# Mutations at the interface of an antibody Fv and a MaoC family dehydratase

Target, a MaoC family dehydratase from Actinomycetota (possibly a single domain): MTTIDLSSVDVLAGLAGVEHGPTGWLTLTQDRIDTFAAITEDRQWIHVDPVRAAAGPFGGTIGHGYFTLSLVAHWIYELFPLPDGVTSINYGLNKVRFPAPVPVGSRLRMTATVQSFTPFDDGADAVIRCVIELAGAPKPACVAEPVLRLVRAV

Starting Fv, comprising VH and VL: VH: QVQLVQSGAEVRKPGASTKVSCKASGYTFTKSSMHWVRQAPGQGLEWMGIINFFFYIITYAQKLQGRVTMTRDTSTSTVYMELSSLRSEDTAVYYCARFEYSEGGEGTLKIYWGQGTLVTVSS VL: QSVLTQPSSVSGTPGQRVTISCSGSSSYIGKNGPNWYQQLPGTAPKLLIYGKNKRSSGVPDRFSGSKSGTSASLAISGLQSEDEADYYCAAKRKDSPEWVFGGGTKLTVL

Folding the sequences together gives this model.
Amino acid sequence: MTTIDLSSVDVLAGLAGVEHGPTGWLTLTQDRIDTFAAITEDRQWIHVDPVRAAAGPFGGTIGHGYFTLSLVAHWIYELFPLPDGVTSINYGLNKVRFPAPVPVGSRLRMTATVQSFTPFDDGADAVIRCVIELAGAPKPACVAEPVLRLVRAV
Amino acid sequence: QVQLVQSGAEVRKPGASTKVSCKASGYTFTKSSMHWVRQAPGQGLEWMGIINFFFYIITYAQKLQGRVTMTRDTSTSTVYMELSSLRSEDTAVYYCARFEYSEGGEGTLKIYWGQGTLVTVSS
Amino acid sequence: QSVLTQPSSVSGTPGQRVTISCSGSSSYIGKNGPNWYQQLPGTAPKLLIYGKNKRSSGVPDRFSGSKSGTSASLAISGLQSEDEADYYCAAKRKDSPEWVFGGGTKLTVL
Repeated sequence: MTTIDLSSVDVLAGLAGVEHGPTGWLTLTQDRIDTFAAITEDRQWIHVDPVRAAAGPFGGTIGHGYFTLSLVAHWIYELFPLPDGVTSINYGLNKVRFPAPVPVGSRLRMTATVQSFTPFDDGADAVIRCVIELAGAPKPACVAEPVLRLVRAV
Repeated sequence: QVQLVQSGAEVRKPGASTKVSCKASGYTFTKSSMHWVRQAPGQGLEWMGIINFFFYIITYAQKLQGRVTMTRDTSTSTVYMELSSLRSEDTAVYYCARFEYSEGGEGTLKIYWGQGTLVTVSS
Repeated sequence: QSVLTQPSSVSGTPGQRVTISCSGSSSYIGKNGPNWYQQLPGTAPKLLIYGKNKRSSGVPDRFSGSKSGTSASLAISGLQSEDEADYYCAAKRKDSPEWVFGGGTKLTVL
């Protein structure tokens, strides 16, 4: 776990290329899937109908890809805590991929590598490559590149 | 039309391995999953695991973790179950099974079973 | 020990109604209930009931399933000699693709 220090651009640049993590495991329960389905109104049977899904292409229900992506926000500040006086703005995402589906009951965790810092007067943009591991699978559940806009309070 | 045809009976010594095959026909092999279930003589049914063919996702029964391996060969529409470090209590009939859900009218769940493969573990 | 508990045997006479119980924790006997399977001697199991109370294709309507809390039941009305078999409940663990079978119930038709 590495605290981001915005006091010097050179210190920030030194963080690039170093892998952080892994985080602890999170279990994707059916309750989590059902909750995400309800609030996003994505109630496709592959997520919320265990009887039908048991006969489907995955042998059971699966989580939403976007739920897995949302876990980046859960873990990124665990791996890169912000110092006092720094605000992070979720500016965007570059490339996102979902190489493997996530069956119900799967365990997920994340590693992250800062790819670049782009400094400007009051802060920096950080591009971070996040890999969400699916326990026991040959491919990750998600690979994402969030862009965090880090801004110093005046 | 859906058929699951398993390999023939086997006799193995303790400590050896066995590999049972299940050849599927009559449906799209890569869009489904295969279960394995065993039954020792005079005993109840025991679920062993599931292999998903399209995404190659595998879950094993906790009691068998480390001794069971499930693989597939999509070119021959065949699933394999291998059990290592055999013990006498592994003597059982081994079944492959496929779930099917029909969407016509109200949904209907069906299960297709292989004919079973007797594996005998004796010294 | 099975996490799904069934009686080891039940009996009835032709024409009667019999029930077979299955109980477990809410991690197994949830809203989708257990499946019920019939196994005749020397054959693979046959699915009777899924989703707590739905009959599989070709299953006569004298077979029915029900659930109350963490207890489920298979009922057979109009009992016939051909119903003499072993009956298993099975459930998928709520947050896992793992399945478990009950210990089985031998039905004897007297």

The site on the target includes a helical stretch from Pro50 to Ala55, the following loop from Gly56 to Gly60, the Thr29 to Asp31 segment, and Pro101 with Pro103 to Gly105. It offers nonpolar surfaces, backbone groups and the charged side chains of Asp31 and Arg52. All structures and outcomes here are computed predictions, untested by experiment.

Binder residues are labelled VH or VL and numbered sequentially along each chain, without an antibody numbering scheme. Each round mutates the current lead, the best design so far, and is compared with it.

## Around the target helix and the adjoining loop

Round 1 introduces VH p.Tyr101Asp in CDR-H3, where the tyrosine lies against target Arg52. The variant underperforms the starting design in silico and is dropped. It cannot be placed reliably on the target. Although aspartate could in principle pair with arginine, a broad ring probably serves this position better than a short, charged side chain.

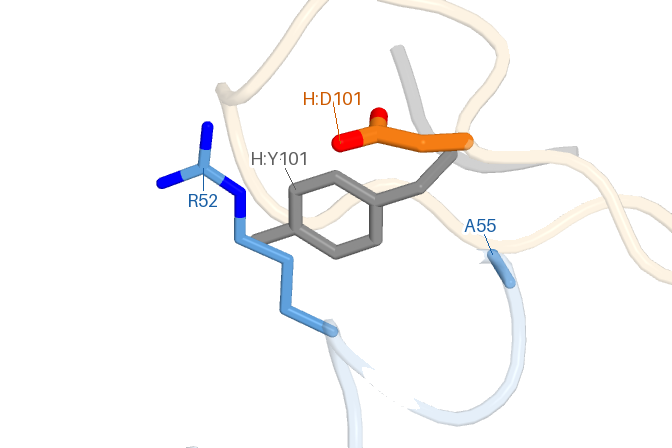
VH p.Tyr101Asp with target Arg52 and Ala55; close-ups show the old side chain in gray, the new one in orange and target residues in blue. Throughout, dashed lines are the polar contacts of just the one model drawn; the text goes by what most predictions agree on, which may be fewer bonds.

Round 2 replaces the same tyrosine beside target Arg52 through VH p.Tyr101Trp. The mutation is predicted to strengthen binding and enters the current lead. Tryptophan keeps the Arg52 contact, while a backbone hydrogen bond between VL Asp95 and target Gly105 disappears. The larger indole plausibly offers arginine a better surface for stacking or a cation–π interaction.

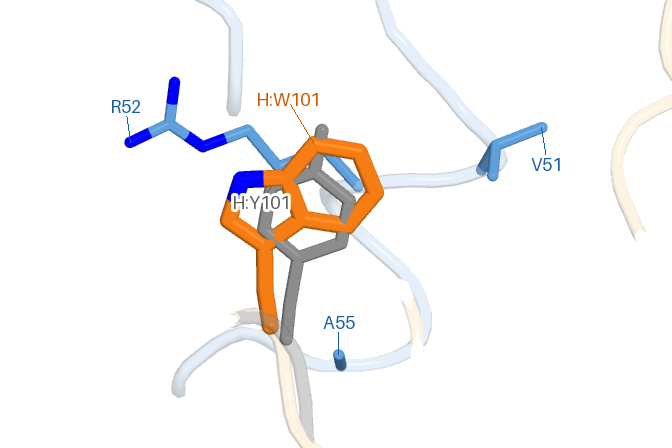
VH p.Tyr101Trp with target Val51, Arg52 and Ala55.

In round 3, VL p.Tyr50Glu alters a framework tyrosine that rests on target Val51. Predicted binding weakens sharply, and the tyrosine stays. No dependable binding mode emerges. A likely explanation is that a carboxylate is costly to shield from water beside valine, which offers no polar partner.

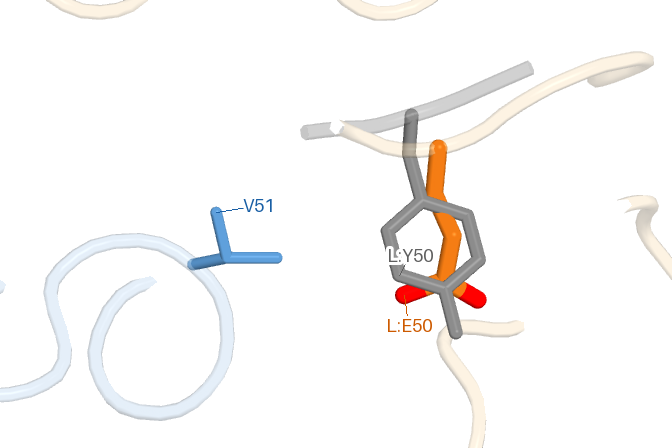
VL p.Tyr50Glu with target Val51.

Round 4 combines VH p.Asn52Phe and VH p.Trp101Glu. The CDR-H2 asparagine hydrogen-bonds to the backbone of target Pro57 and Phe58 and lies against Phe58; the tryptophan covers target Arg52. The pair underperforms by a wide margin in silico and is discarded. The modelled complex is uncertain. Phenylalanine cannot reproduce the amide's hydrogen bonds and glutamate removes a ring, so either mutation could be responsible.

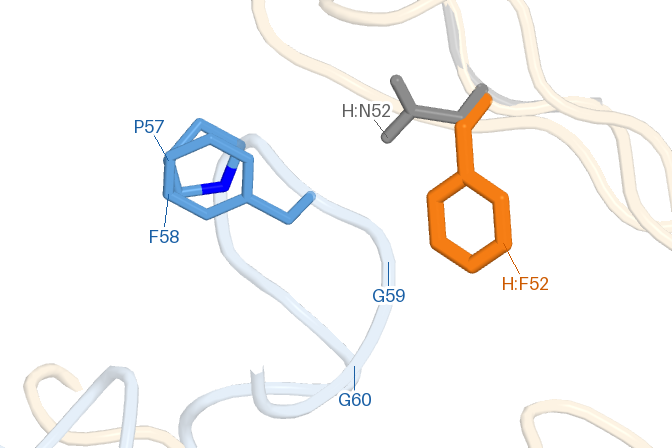
VH p.Asn52Phe, with the variant overlaid on the earlier design's pose, beside target Pro57, Phe58, Gly59 and Gly60.

Round 5 makes VL p.Pro97Arg in CDR-L3, at a proline with no persistent target contact. The variant outperforms the current lead in silico and replaces it. Arginine forms a hydrogen bond to the backbone of target Phe58. Its long side chain probably helps by reaching a loop that proline leaves unengaged, although altered CDR flexibility may also contribute.

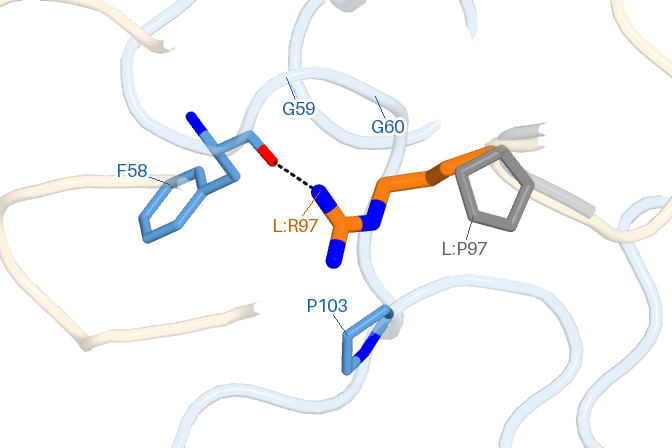
VL p.Pro97Arg with target Phe58, Gly59, Gly60 and Pro103.

## Target Val51, Ala54 and Ala55

Round 6 tests VH p.Glu100Ala, at a CDR-H3 glutamate that only grazes target Ala55. Predicted binding is essentially unchanged, and the mutation is not kept. Alanine is just as peripheral, which suggests that the charge at this position matters little to the interface.

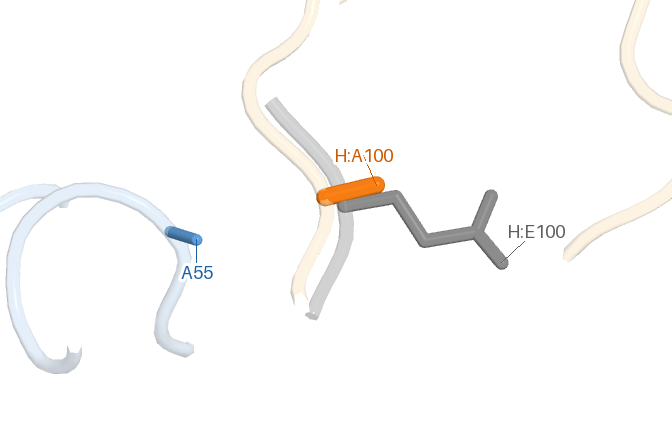
VH p.Glu100Ala with target Ala55.

Round 7 pairs VH p.Phe99Val with VL p.Gly51Leu. The CDR-H3 phenylalanine sits against target Ala54 and Ala55, while the CDR-L2 glycine scarcely reaches target Val51. Together, the mutations are predicted to weaken binding greatly, and neither is retained. The new valine contacts only Ala55; the leucine meets target Val51, but VL Tyr50 loses its contact there. Leucine may displace the tyrosine, though the two mutations' effects are not separated.

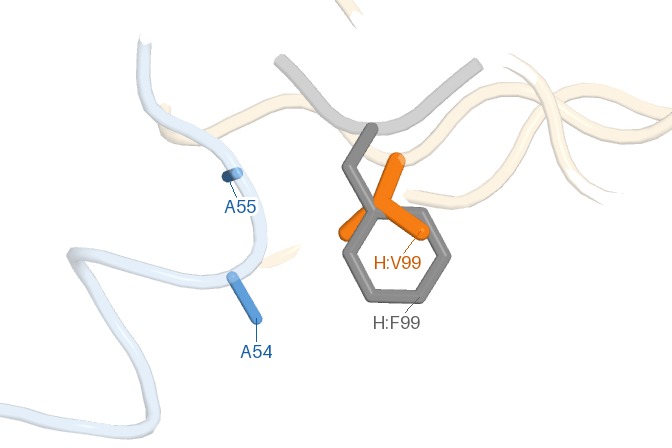
VH p.Phe99Val with target Ala54 and Ala55.

In round 8, VL p.Tyr50Ile changes the ring on target Val51, and VL p.Lys92Phe changes a CDR-L3 lysine lacking any stable target contact. This variant underperforms in silico and is set aside. Isoleucine only brushes Val51, whereas phenylalanine settles against target Ala54. The added contact may fail to offset poorer coverage of Val51, or replacing the lysine may carry its own cost.

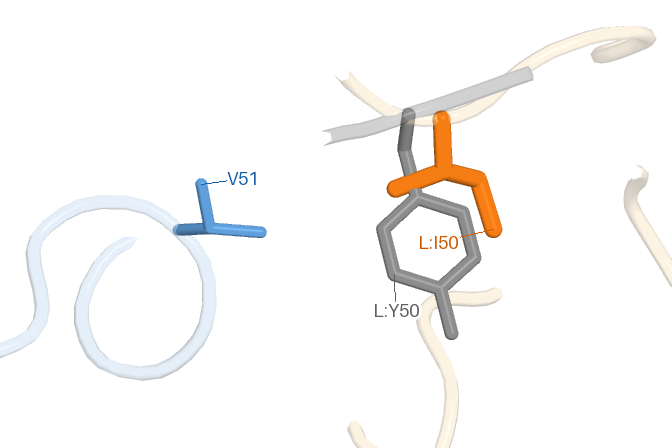
VL p.Tyr50Ile with target Val51.

Round 9 applies VH p.Phe99Pro alone, removing the ring from target Ala54 and Ala55. The variant performs on a par with the current lead in silico, so phenylalanine remains. Proline contacts only Ala55, as valine does in round 7. The Ala54 contact therefore seems dispensable here, which points toward VL Leu51 as the problem in that round without proving it.

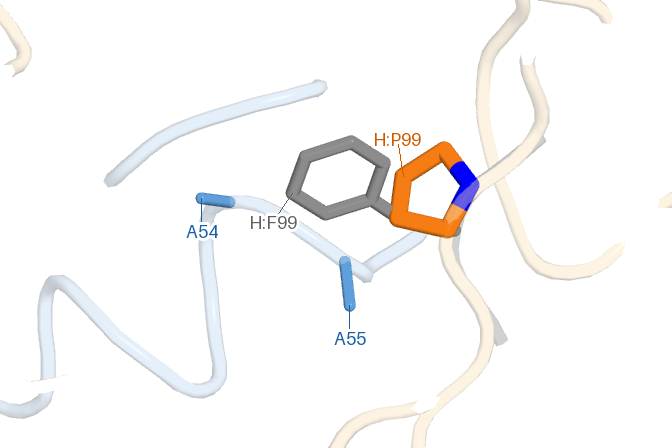
VH p.Phe99Pro with target Ala54 and Ala55.

## Along the target from Pro50 to Gly59

Round 10 introduces VH p.Asn52Arg. In the current lead, this asparagine hydrogen-bonds to the target Pro57 backbone and touches Phe58. The mutation is predicted to weaken binding severely and is rejected. The Fv has no well-defined placement. Arginine can also donate hydrogen bonds, so its bulk or charge is the likelier difficulty; a need for a compact polar residue would fit round 4 too.

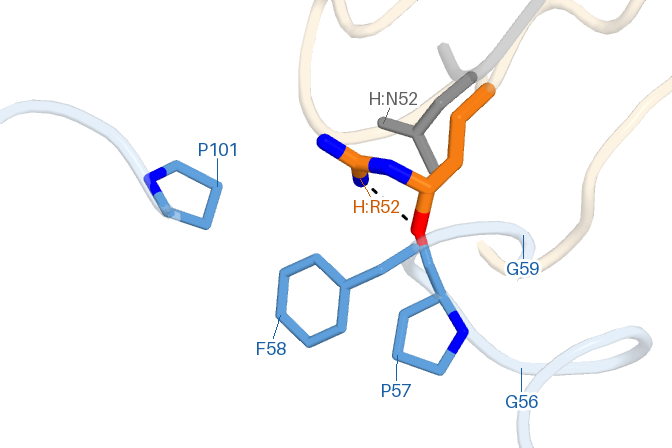
VH p.Asn52Arg with target Gly56, Pro57, Phe58, Gly59 and Pro101.

In round 11, VL p.Asn32Tyr enlarges a CDR-L1 residue that abuts target Val51. Computed binding stays about level, and the current lead stands. Tyrosine spans target Pro50 and Val51, and VH Ser33 regains a hydrogen bond to the target Gly59 backbone seen in the starting design. These added contacts do not explain the lack of improvement.

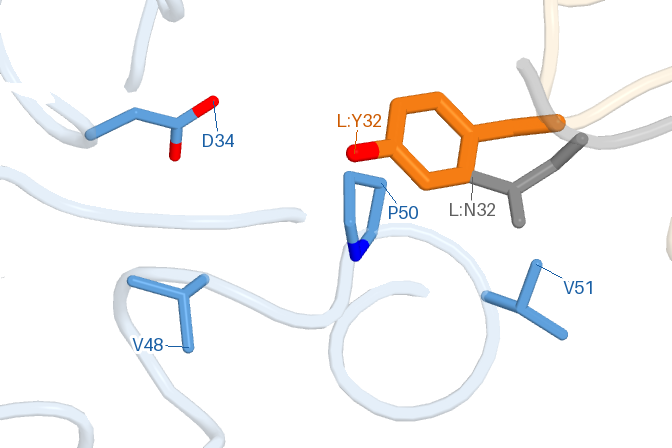
VL p.Asn32Tyr with target Asp34, Val48, Pro50 and Val51.

Round 12 brings VH p.Leu109Phe and VH p.Ile111Val into CDR-H3. The leucine makes glancing contact with target Ala55, and the isoleucine has no consistent target partner. The pair outperforms the current lead in silico, and both mutations are carried forward.

VH Phe109 now lies over target Ala54 and Ala55, while VH Val111 remains unengaged. VH Trp101 gains packing and a backbone-to-backbone hydrogen bond with Ala55, and VH Phe99 relinquishes Ala54. The new ring may seat the CDR more closely on the end of the helix, but an indirect contribution from the valine cannot be excluded.

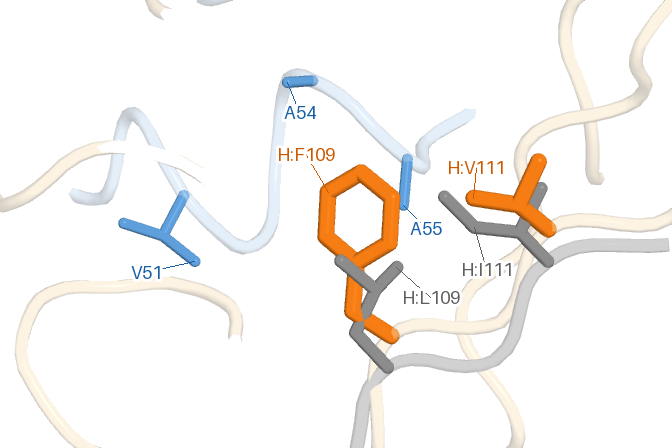
VH p.Leu109Phe and VH p.Ile111Val with target Val51, Ala54 and Ala55.

## CDR-L3, CDR-H2 and CDR-H3 contacts

Round 13 tests VL p.Asp95Asn, at an aspartate that leans on target Thr29 and hydrogen-bonds to the Gln30 backbone. No appreciable change in binding is predicted, and aspartate is kept. Asparagine preserves both interactions, suggesting that shape and hydrogen bonding matter more here than negative charge.

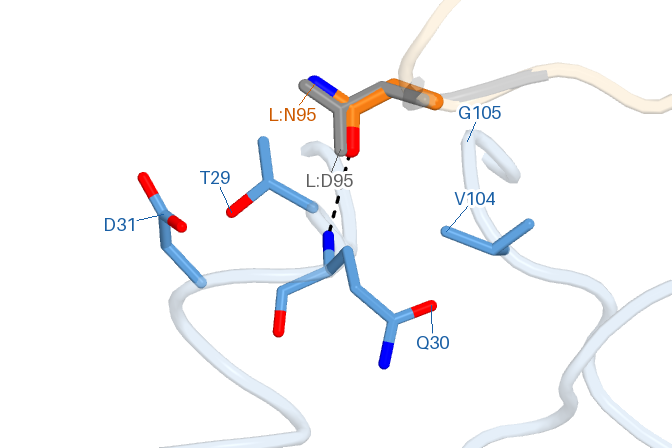
VL p.Asp95Asn with target Thr29, Gln30, Asp31, Val104 and Gly105.

Round 14 couples VH p.Ile57Val, at a contact with target Pro103, to VL p.Asp95Ile, at the contacts with target Thr29 and Gln30. In silico, the combination underperforms markedly and goes no further. Valine still meets Pro103, but the new isoleucine loses the aspartate's interactions and merely skims target Val104 and Gly105. Loss of the polar anchor is the more plausible cause, although neither mutation is tested alone.

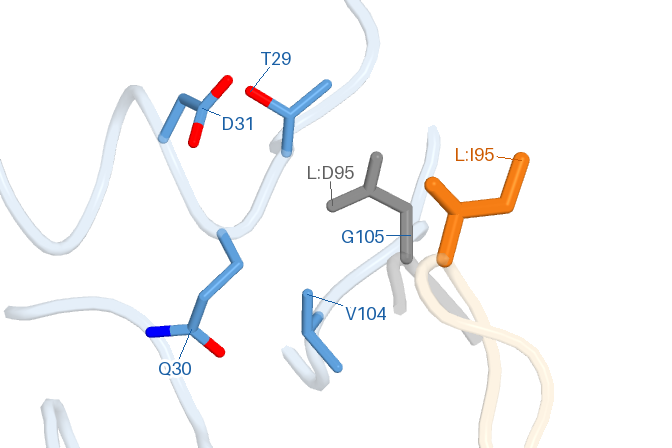
VL p.Asp95Ile with target Thr29, Gln30, Asp31, Val104 and Gly105.

In round 15, VH p.Phe55Ile replaces a ring touching target Phe58 and Pro101, and VL p.Tyr50Phe removes the hydroxyl from the ring on target Val51. The variant roughly matches the current lead in silico and is not adopted. Both positions keep their partners, and the hydrogen bond from VH Ser33 to the target Gly59 backbone reappears. Nonpolar contact seems sufficient at both, unless opposing effects cancel.

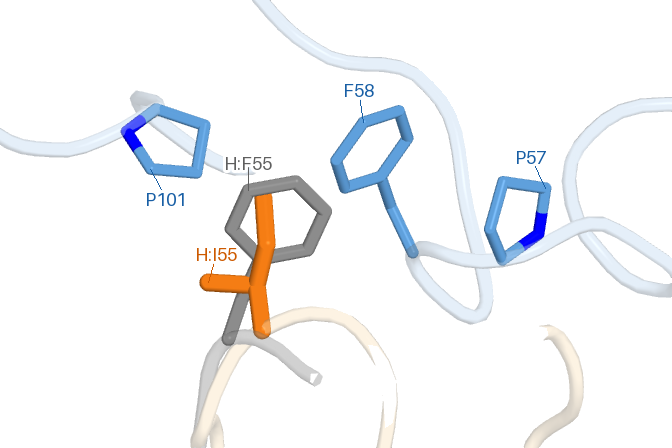
VH p.Phe55Ile with target Pro57, Phe58 and Pro101.

Round 16 makes VH p.Phe99Asp, where the phenylalanine now rests on target Ala55 alone. Binding is predicted to weaken substantially, leaving the current lead in place. No trustworthy arrangement of the complex is obtained. Since proline is tolerated in an earlier lead, burying a charge beside alanine is a likelier cause than simply losing the ring.

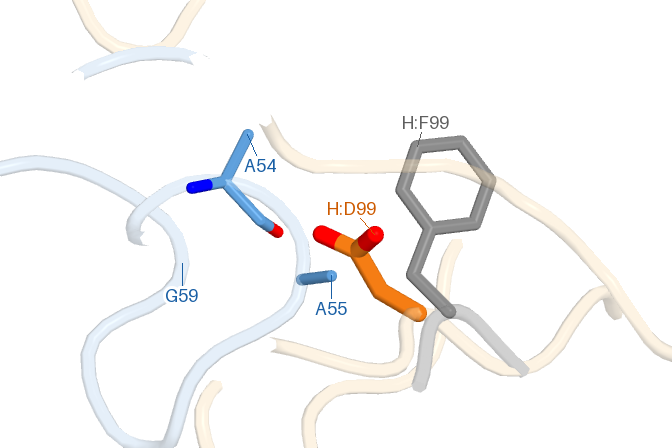
VH p.Phe99Asp, with the variant overlaid on the earlier design's pose, beside target Ala54 and Ala55.

## The whole interface

The best design overall comes from round 12 and carries VH p.Tyr101Trp, VH p.Leu109Phe, VH p.Ile111Val and VL p.Pro97Arg. It far outperforms the starting design in silico, and its interface is predicted with moderate confidence.

Final Fv sequence: VH: QVQLVQSGAEVRKPGASTKVSCKASGYTFTKSSMHWVRQAPGQGLEWMGIINFFFYIITYAQKLQGRVTMTRDTSTSTVYMELSSLRSEDTAVYYCARFEWSEGGEGTFKVYWGQGTLVTVSS VL: QSVLTQPSSVSGTPGQRVTISCSGSSSYIGKNGPNWYQQLPGTAPKLLIYGKNKRSSGVPDRFSGSKSGTSASLAISGLQSEDEADYYCAAKRKDSREWVFGGGTKLTVL

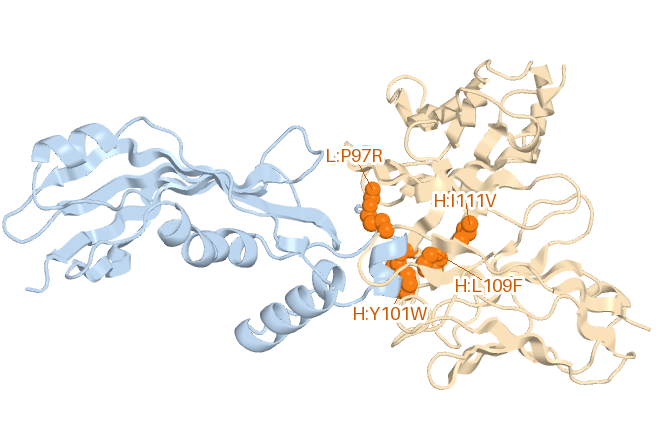
The final complex, with the target in pale blue, the binder in pale orange and side chains that differ from the start as orange spheres.

The predictions favor aromatic cover over the target helix: tryptophan at VH 101 against Arg52 and Ala55, a ring at VL 50 against Val51, and phenylalanine at VH 109, tested only alongside VH Val111, against Ala54 and Ala55. Nonpolar character appears to matter more than a ring at VH 99 and at VH 55, which faces target Phe58 and Pro101.

Along the target backbone, they favor polar side chains of suitable reach: compact asparagine at VH 52 for Pro57, long arginine at VL 97 for Phe58, and aspartate or asparagine at VL 95 for Gln30. Salt bridges from VH Glu103 to target Arg52 and from VL Lys94 to target Asp31 are present in the starting and final models, though their importance is untested.

The predictions argue against acidic residues at VH 99, VH 101 and VL 50, and against bulk at VH 52. Paired mutations also caution, less firmly, against leucine at VL 51 and isoleucine at VL 50 or VL 95. Extra contacts alone do not ensure stronger predicted binding; the favored designs keep the helix covered while retaining polar anchors on the surrounding backbone.